Mutating an antibody Fv against a HicB family antitoxin

The target is a type II toxin-antitoxin system HicB family antitoxin from Euryarchaeota: MEYRIRLKKGRDGYYVAQCLEVPGAISQGRTKAEALRNAKEALQLVLEVLREDARKGEVARVRVNA

The starting heavy and light chains, each numbered sequentially: VH: EVQLVQSGAEVKKPGESLKISCKGSGYNFALSIMGWVRQMPGKGLEWMGIIYPYASAIRYSPSFQGQVTISADKSISTAYLQWSSLKASDTAMYYCARRFNGDSDTSFWGQGTLVTVSS VL: DIVMTQSPDSLAVSLGERATINCKSSQSLFNSDDNENYLAWYQQKPGQPPKLLIYWASRRGSGVPDRFSGSGSGTDFTLTISSLQAEDVAVYYCQQYLRLIATFGQGTKVEIK

The predicted pose of the binder on its target:
Amino acid sequence: MEYRIRLKKGRDGYYVAQCLEVPGAISQGRTKAEALRNAKEALQLVLEVLREDARKGEVARVRVNA
Amino acid sequence: EVQLVQSGAEVKKPGESLKISCKGSGYNFALSIMGWVRQMPGKGLEWMGIIYPYASAIRYSPSFQGQVTISADKSISTAYLQWSSLKASDTAMYYCARRFNGDSDTSFWGQGTLVTVSS
Amino acid sequence: DIVMTQSPDSLAVSLGERATINCKSSQSLFNSDDNENYLAWYQQKPGQPPKLLIYWASRRGSGVPDRFSGSGSGTDFTLTISSLQAEDVAVYYCQQYLRLIATFGQGTKVEIK
Repeated sequence: MEYRIRLKKGRDGYYVAQCLEVPGAISQGRTKAEALRNAKEALQLVLEVLREDARKGEVARVRVNA
Repeated sequence: EVQLVQSGAEVKKPGESLKISCKGSGYNFALSIMGWVRQMPGKGLEWMGIIYPYASAIRYSPSFQGQVTISADKSISTAYLQWSSLKASDTAMYYCARRFNGDSDTSFWGQGTLVTVSS
Repeated sequence: DIVMTQSPDSLAVSLGERATINCKSSQSLFNSDDNENYLAWYQQKPGQPPKLLIYWASRRGSGVPDRFSGSGSGTDFTLTISSLQAEDVAVYYCQQYLRLIATFGQGTKVEIK
């Protein structure tokens, strides 16, 4: 599954990379490539935790008006 | 410069609780994956688990799941490793370390915390 | 999980001679997305944390002498010390970092013969 990462140069000169679909997956790096790698690893870990949490209980599906 | 500074050595008895710490500086602590590595006397290195502090996302290696608790306090750039009831087999050196992912030409480790658990 | 197996467990080498350590992974460490092998080598001396020697299978870490080199790909990797020095007496570990939770080999103790 493919995710979108927003890249932005921060005030301290570092690049900030944040997943649009999973905002808790955010990181930074001195280069765009570093920021992306760090954000990808953060995303992987967050998704693994969410997946494990989903196994611990009942999962319901809801539709929202966006 | 990047530094990871751990709390001092501990001598404990079986059944006691313990919480050791690792303070990170020189980088954005909250946005970096880090964790804990155990080295039993005369043995090799084994990752116990990792944490991504920003989201409090924690993953344990299978043999450590349910045996220890990893946590962090982003506001003071500090990670923790804790036991609710120590065993003699918990005697080891414990390192905190940032996850190595190949972006840097060096690795970042704390100095180690020796935990001795004996009667 | 990816199991890392080193050989030999210990190695005695005369000063100035070549030391060779092998590491095998239970799964390929090659990632076609970036064409890299996710394999590192560490040196550890008593009472110290490990120090990075090699990463991406063959790149030397910061301040690592030229006598240290890494090679291999996929599941088979080698650390070579071309001319052993007294300060190279240590335990050496390979590590995969393809997975978020890395795993180490069991270690290889290198001694002066």

Every structure and outcome described here is a computed prediction, not a measurement.

Q: Is heavy A57L with light D34L an upgrade?

A: No, it is predicted to be a large downgrade. Heavy Ala57 nestles against target Leu45, Val46 and Val49, while light Asp34 grazes target Arg37. Leucine may crowd the first site or remove a useful charge at the second, but the mutant cannot be placed reliably, so both explanations are guesses. The starting design remains the incumbent.

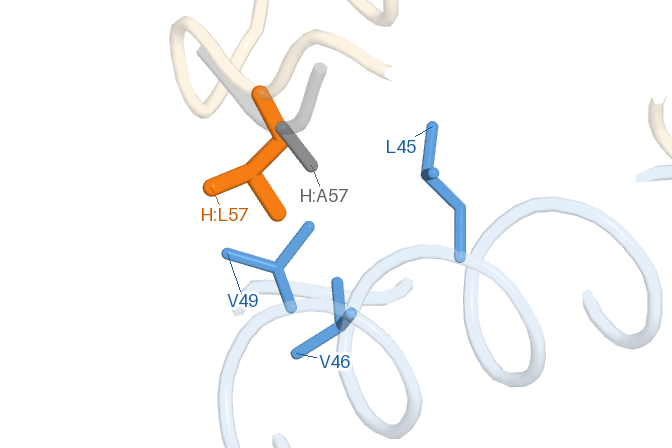
Heavy A57L, with the old side chain gray, the new one orange, and target Leu45, Val46 and Val49 blue. Each close-up shows one of several predicted models, with close polar atoms joined by dashes; the text counts only contacts that most of the models share.

Q: How do heavy A57P and I58Y affect affinity?

A: Predicted affinity decreases, and the incumbent stays. Heavy Ile58 only brushes target Val49, next to the hydrophobic contacts of heavy Ala57. No trustworthy binding mode emerges; proline may distort CDR-H2, or tyrosine may be too bulky.

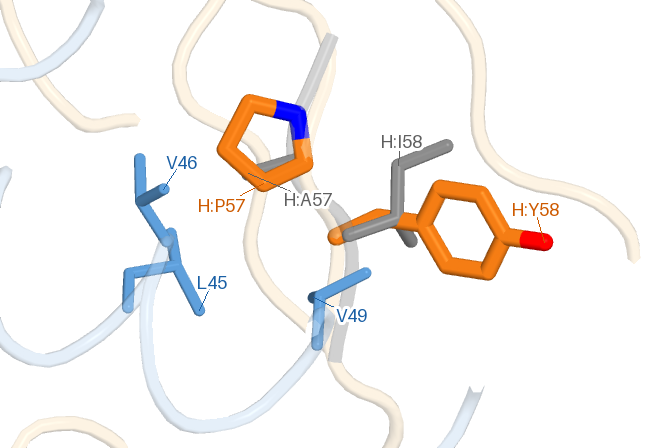
Heavy A57P and I58Y with target Leu45, Val46 and Val49.

Q: Is the heavy N101D mutant likely to gain or lose affinity?

A: It is predicted to lose affinity and is dropped. Heavy Asn101 rests against target Arg37 and Glu41 and hydrogen-bonds to Asn38 and Glu41. Aspartate engages only Asn38. Its carboxylate cannot donate a hydrogen bond as the amide does, and is probably repelled by Glu41.

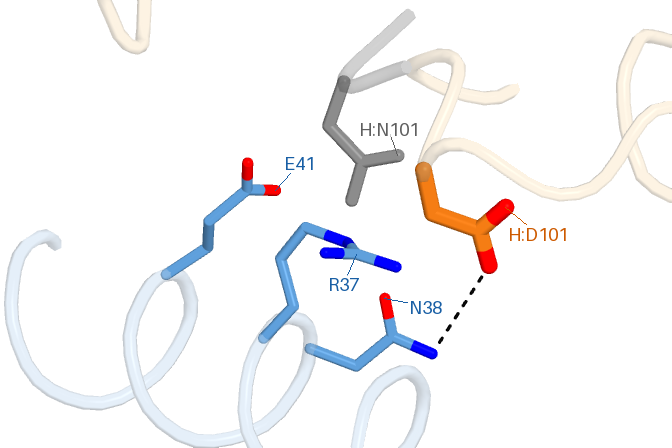
Heavy N101D with target Arg37, Asn38 and Glu41.

Q: Are light N31D, D34E, R60L and R99K together an upgrade?

A: No, they are more of a predicted sidegrade, and the incumbent stays. The longer light Glu34 forms a salt bridge with target Arg37, but light Trp56 loses its contact with that arginine, so the changes may cancel. The other three positions have no steady target contact before or after.

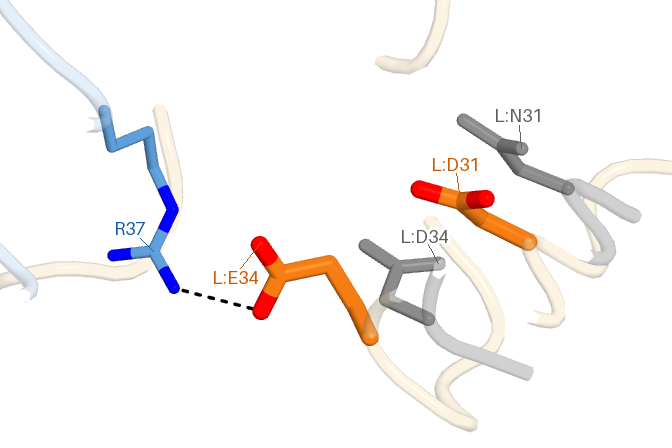
Light D34E and N31D with target Arg37.

Q: What do heavy N28L, N101E and D103S with light L100R do to affinity?

A: Predicted affinity falls sharply, and the set is discarded. The mutations replace the hydrogen-bonding amide of heavy Asn101, remove the acid that pairs heavy Asp103 with target Arg37, and put a charge where light Leu100 meets target Glu41, Gln44 and Leu45. Heavy Asn28 only skims target Gln28. The mutant's placement is uncertain, and no single mutation can be blamed.

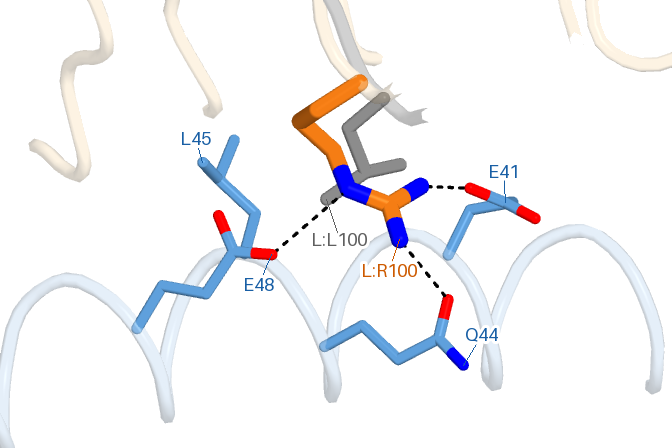
Light L100R with target Glu41, Gln44, Leu45 and Glu48.

Q: Should heavy Y52Q with R59L gain or lose affinity?

A: A large gain is predicted, and this mutant becomes the incumbent. Heavy Gln52 keeps the tyrosine's hydrogen bonds to the backbone of target Gly24 and Ile26 but gives up its packing against Ala42 and Val46. Heavy Leu59 still lies against target Leu45 and Glu48, without the arginine's salt bridge to Glu48.

Elsewhere, heavy Ala55 gains contact with target Gly24, while heavy Asn101 and light Leu100 lose packing against target Arg37 and Glu41, respectively. A slimmer hydrogen-bonding residue may let the loop settle closer, and leucine may suit the hydrophobic helix face, but neither mutation is tested alone.

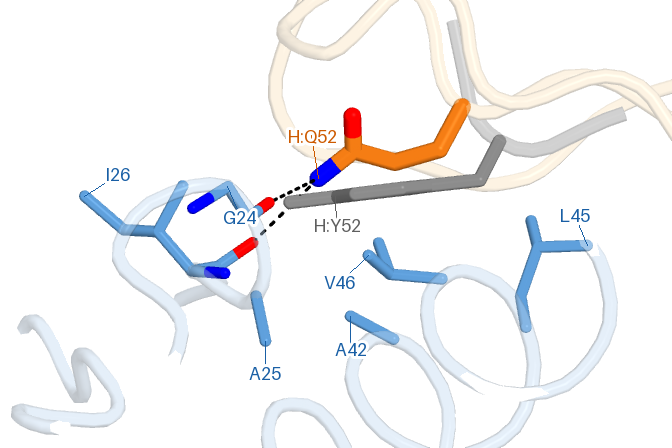
Heavy Y52Q with target Gly24, Ile26, Ala42, Leu45 and Val46.

Q: Is heavy D105E an upgrade?

A: No, it is modelled as a sidegrade and is not kept. Neither acid has a steady target contact here, so the extra length apparently has nothing to act on.

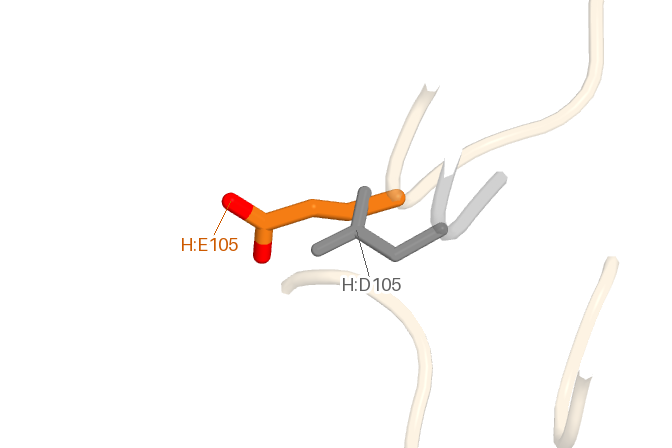
Heavy D105E, with no target residue close enough to draw.

Q: How does heavy F100L affect affinity?

A: Predicted affinity increases, making this the incumbent. The phenylalanine has no steady target contact, and leucine just reaches target Glu41. Heavy Asn101 gains a hydrogen bond to the backbone of target Arg37, while heavy Asp103 loses its salt bridge to that residue. The benefit may be indirect, through a resettling of CDR-H3.

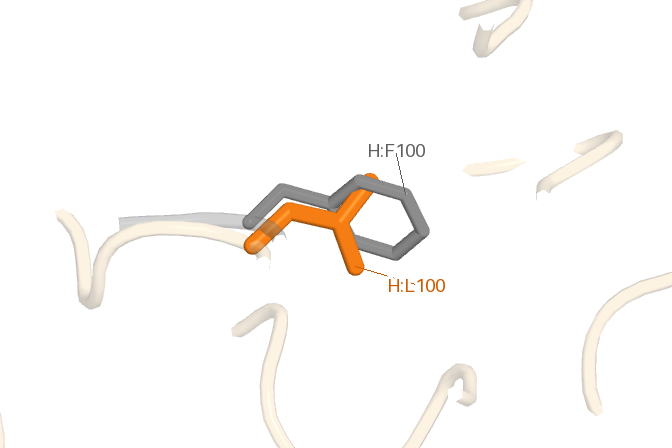
Heavy F100L, with no target residue near enough to show.

Q: Are heavy L31M, I58L, L100W and T106V likely to raise or lower affinity?

A: A large loss is predicted, so the incumbent stands. Heavy Met31 preserves the leucine's contacts with target Ile26, Ser27 and Gln28, heavy 58 still brushes target Val49, and heavy 106 stays out of contact. Heavy Trp100 loses the slight touch on target Glu41. Also gone are heavy Asn101's bond to the target Arg37 backbone and a salt bridge between light Asp33 and target Lys40. The bulky tryptophan may shift CDR-H3, though its effect is not isolated.

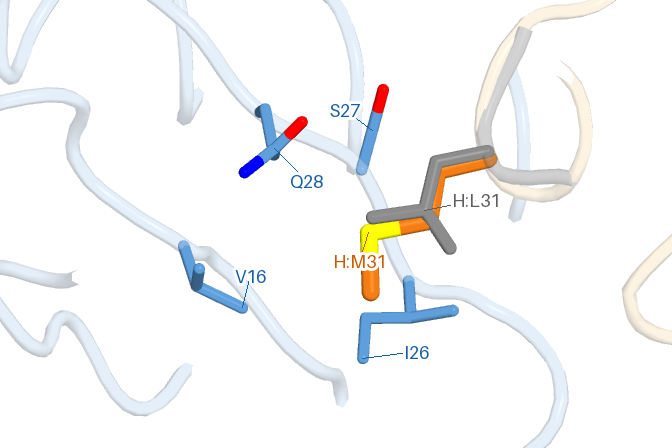
Heavy L31M with target Val16, Ile26, Ser27 and Gln28.

Q: Is heavy D105E an upgrade on the present incumbent?

A: No, it is again a predicted sidegrade and is left out. Heavy Asp105 now has a salt bridge with target Arg30, which glutamate reduces to a glancing contact. That bridge seems to contribute little.

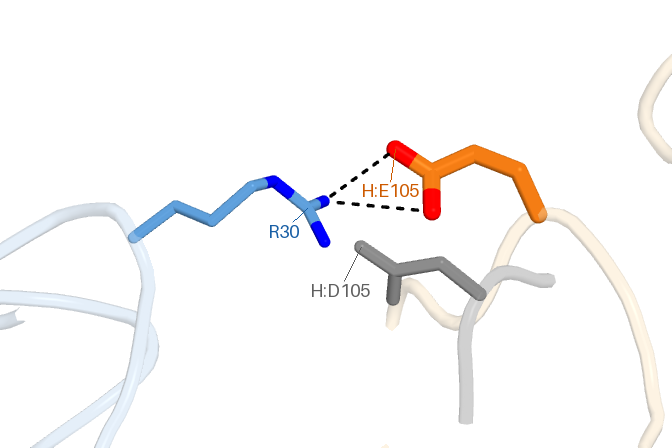
Heavy D105E with target Arg30, the old binder laid onto the new pose.

Q: What effect does heavy T106G have on affinity?

A: No discernible effect is predicted, and the incumbent stays. Neither residue holds a target contact. Heavy Asp103 gains a hydrogen bond to target Asn38, and target Arg37 gains a salt bridge from light Asp34 and a hydrogen bond from light Tyr38. These additions leave the flat outcome unexplained.

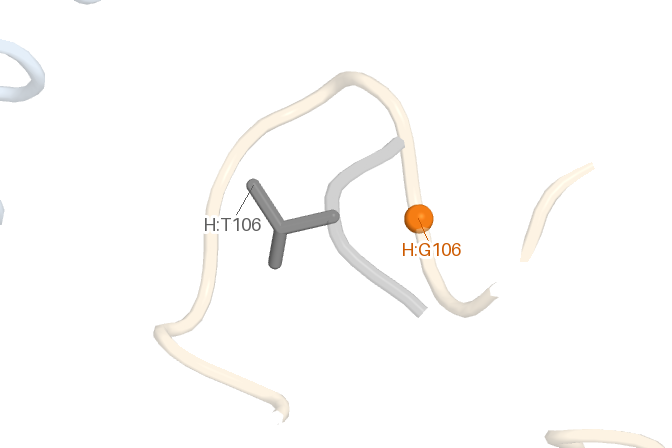
Heavy T106G, the old binder laid onto the new pose, with no target residue close enough to draw.

Q: Is a mutant with heavy L31I, L59G, L100Y and N101A likely to gain or lose affinity?

A: It is expected to lose affinity and is set aside. Heavy Ile31 and Tyr100 keep their predecessors' contacts. Heavy Gly59 gives up most of the packing against target Leu45 and Glu48, and heavy Ala101 offers only a backbone hydrogen bond to target Asn38. Trimming those two side chains plausibly outweighs the new contacts of light Asp34 with target Arg37 and light Leu100 with target Glu41.

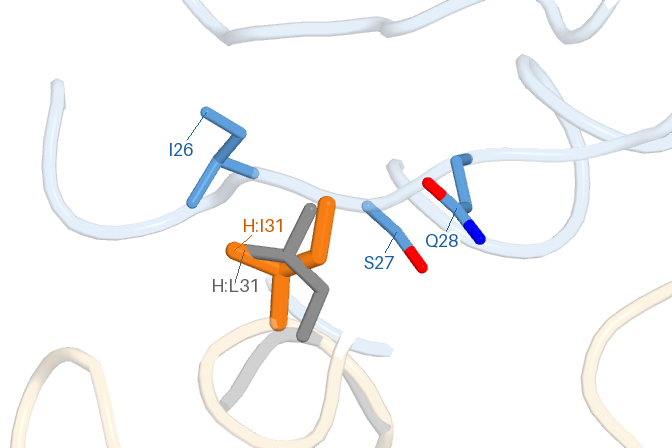
Heavy L31I with target Ile26, Ser27 and Gln28.

Q: Do heavy Q52D, I58T, L59R and T106K make an upgrade?

A: No, they make a predicted downgrade and are not kept. Heavy Asp52 loses the hydrogen bonds to the backbone of target Gly24 and Ile26, probably because it is shorter and lacks a donor. Heavy Arg59 regains its salt bridge with target Glu48, but both it and heavy Ile50 lose packing against target Leu45, and heavy Ala55 leaves target Gly24. Heavy Thr58 is marginal, and heavy Lys106 has no steady contact. The restored bridge apparently cannot offset the losses.

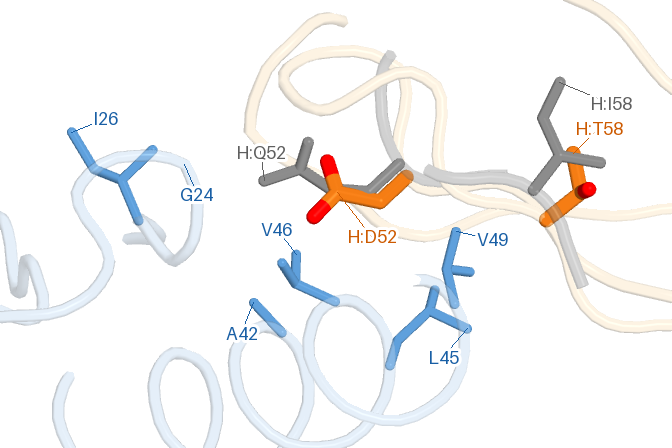
Heavy Q52D and I58T with target Gly24, Ile26, Ala42, Leu45, Val46 and Val49.

Q: How do heavy R99K, D105E and T106G with light N31D affect affinity?

A: Predicted affinity increases, and all four enter the incumbent. Heavy Lys99 and Glu105 preserve the salt bridges to target Glu41 and Arg30, respectively. Heavy Gly106 remains out of contact, and light Asp31 edges up to target Lys40, a possible charge attraction. Heavy D105E and T106G are each neutral alone, so the gain may come from the other mutations or from the combination; the contacts do not settle it.

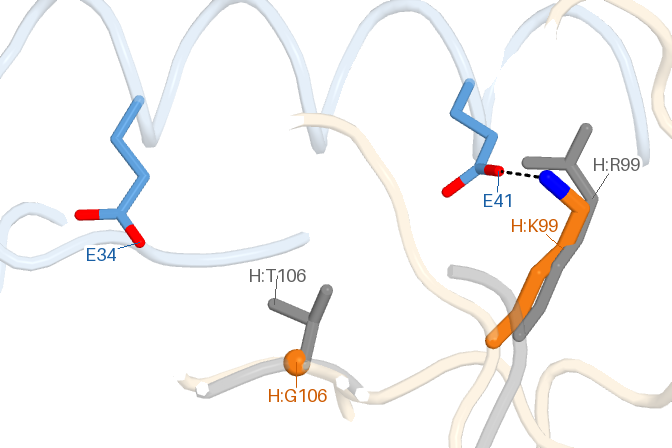
Heavy R99K and T106G with target Glu34 and Glu41.

Q: Are heavy I50V, Q52F, Y54F and A57M likely to raise or lower affinity?

A: They are predicted to lower it, and the incumbent holds. Heavy Val50 and Phe54 retain the old contacts, while heavy Met57 keeps target Val46 and trades Leu45 for Val49. Heavy Phe52 leans against target Ala42 and Leu45 but cannot hydrogen-bond to Gly24 and Ile26, and heavy Ala55 loses target Gly24. The missing bonds are a plausible cause, as with aspartate, though other mutations accompany both.

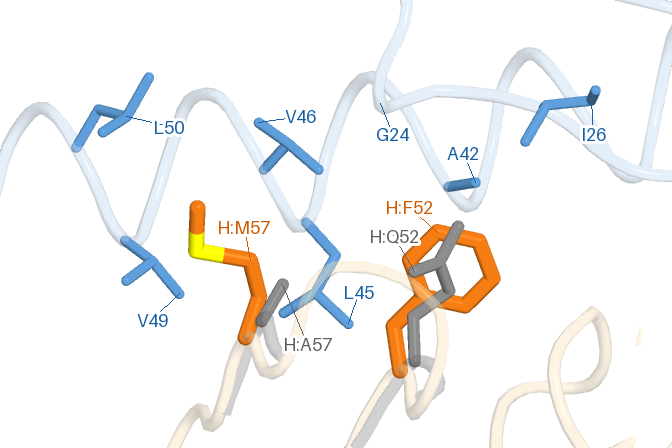
Heavy Q52F and A57M with target Gly24, Ile26, Ala42, Leu45, Val46 and Val49.

The best design carries heavy Y52Q, R59L, R99K, F100L, D105E and T106G with light N31D. Its interface is confidently modelled, and it is predicted to bind far better than the start: VH: EVQLVQSGAEVKKPGESLKISCKGSGYNFALSIMGWVRQMPGKGLEWMGIIQPYASAILYSPSFQGQVTISADKSISTAYLQWSSLKASDTAMYYCARKLNGDSEGSFWGQGTLVTVSS VL: DIVMTQSPDSLAVSLGERATINCKSSQSLFDSDDNENYLAWYQQKPGQPPKLLIYWASRRGSGVPDRFSGSGSGTDFTLTISSLQAEDVAVYYCQQYLRLIATFGQGTKVEIK

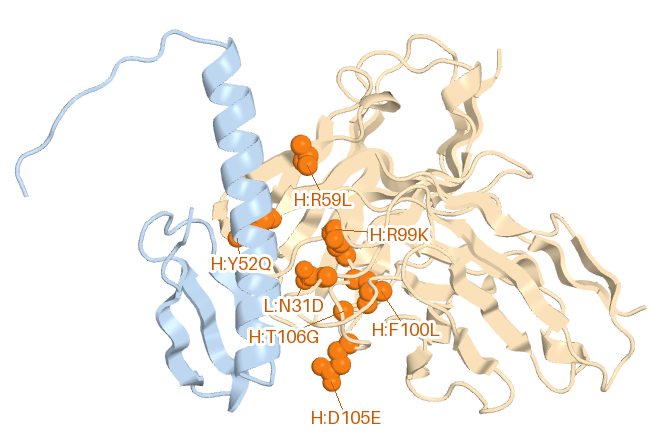
The whole final complex, with the target pale blue, the binder pale orange and the side chains that differ from the start as orange spheres.

Along target Gly24 to Ser27, the predictions favor backbone hydrogen bonds, made by the main chain of heavy 31 and by a donor at heavy 52, with heavy Tyr54 and Ala55 packed alongside. The preferred pairing is glutamine at heavy 52 with leucine at heavy 59. Around target Leu45, they favor nonpolar side chains: heavy Ile33, Ile50, Leu59 and a small Ala57, plus light Leu100.

On the target's charged surface, they favor a positive residue at heavy 99 for Glu41 and a neutral amide at heavy 101 for Arg37 and Asn38, with leucine rather than an aromatic ring at heavy 100. Acids at heavy 103, heavy 105 and light 33 meet target Arg37, Arg30 and Lys40, though an extra salt bridge does not assure a predicted gain. The predictions argue against an acid at heavy 101 and, less certainly because the mutations come in groups, against losing the donor at heavy 52, bulk or proline at heavy 57, glycine at heavy 59 and arginine at light 100.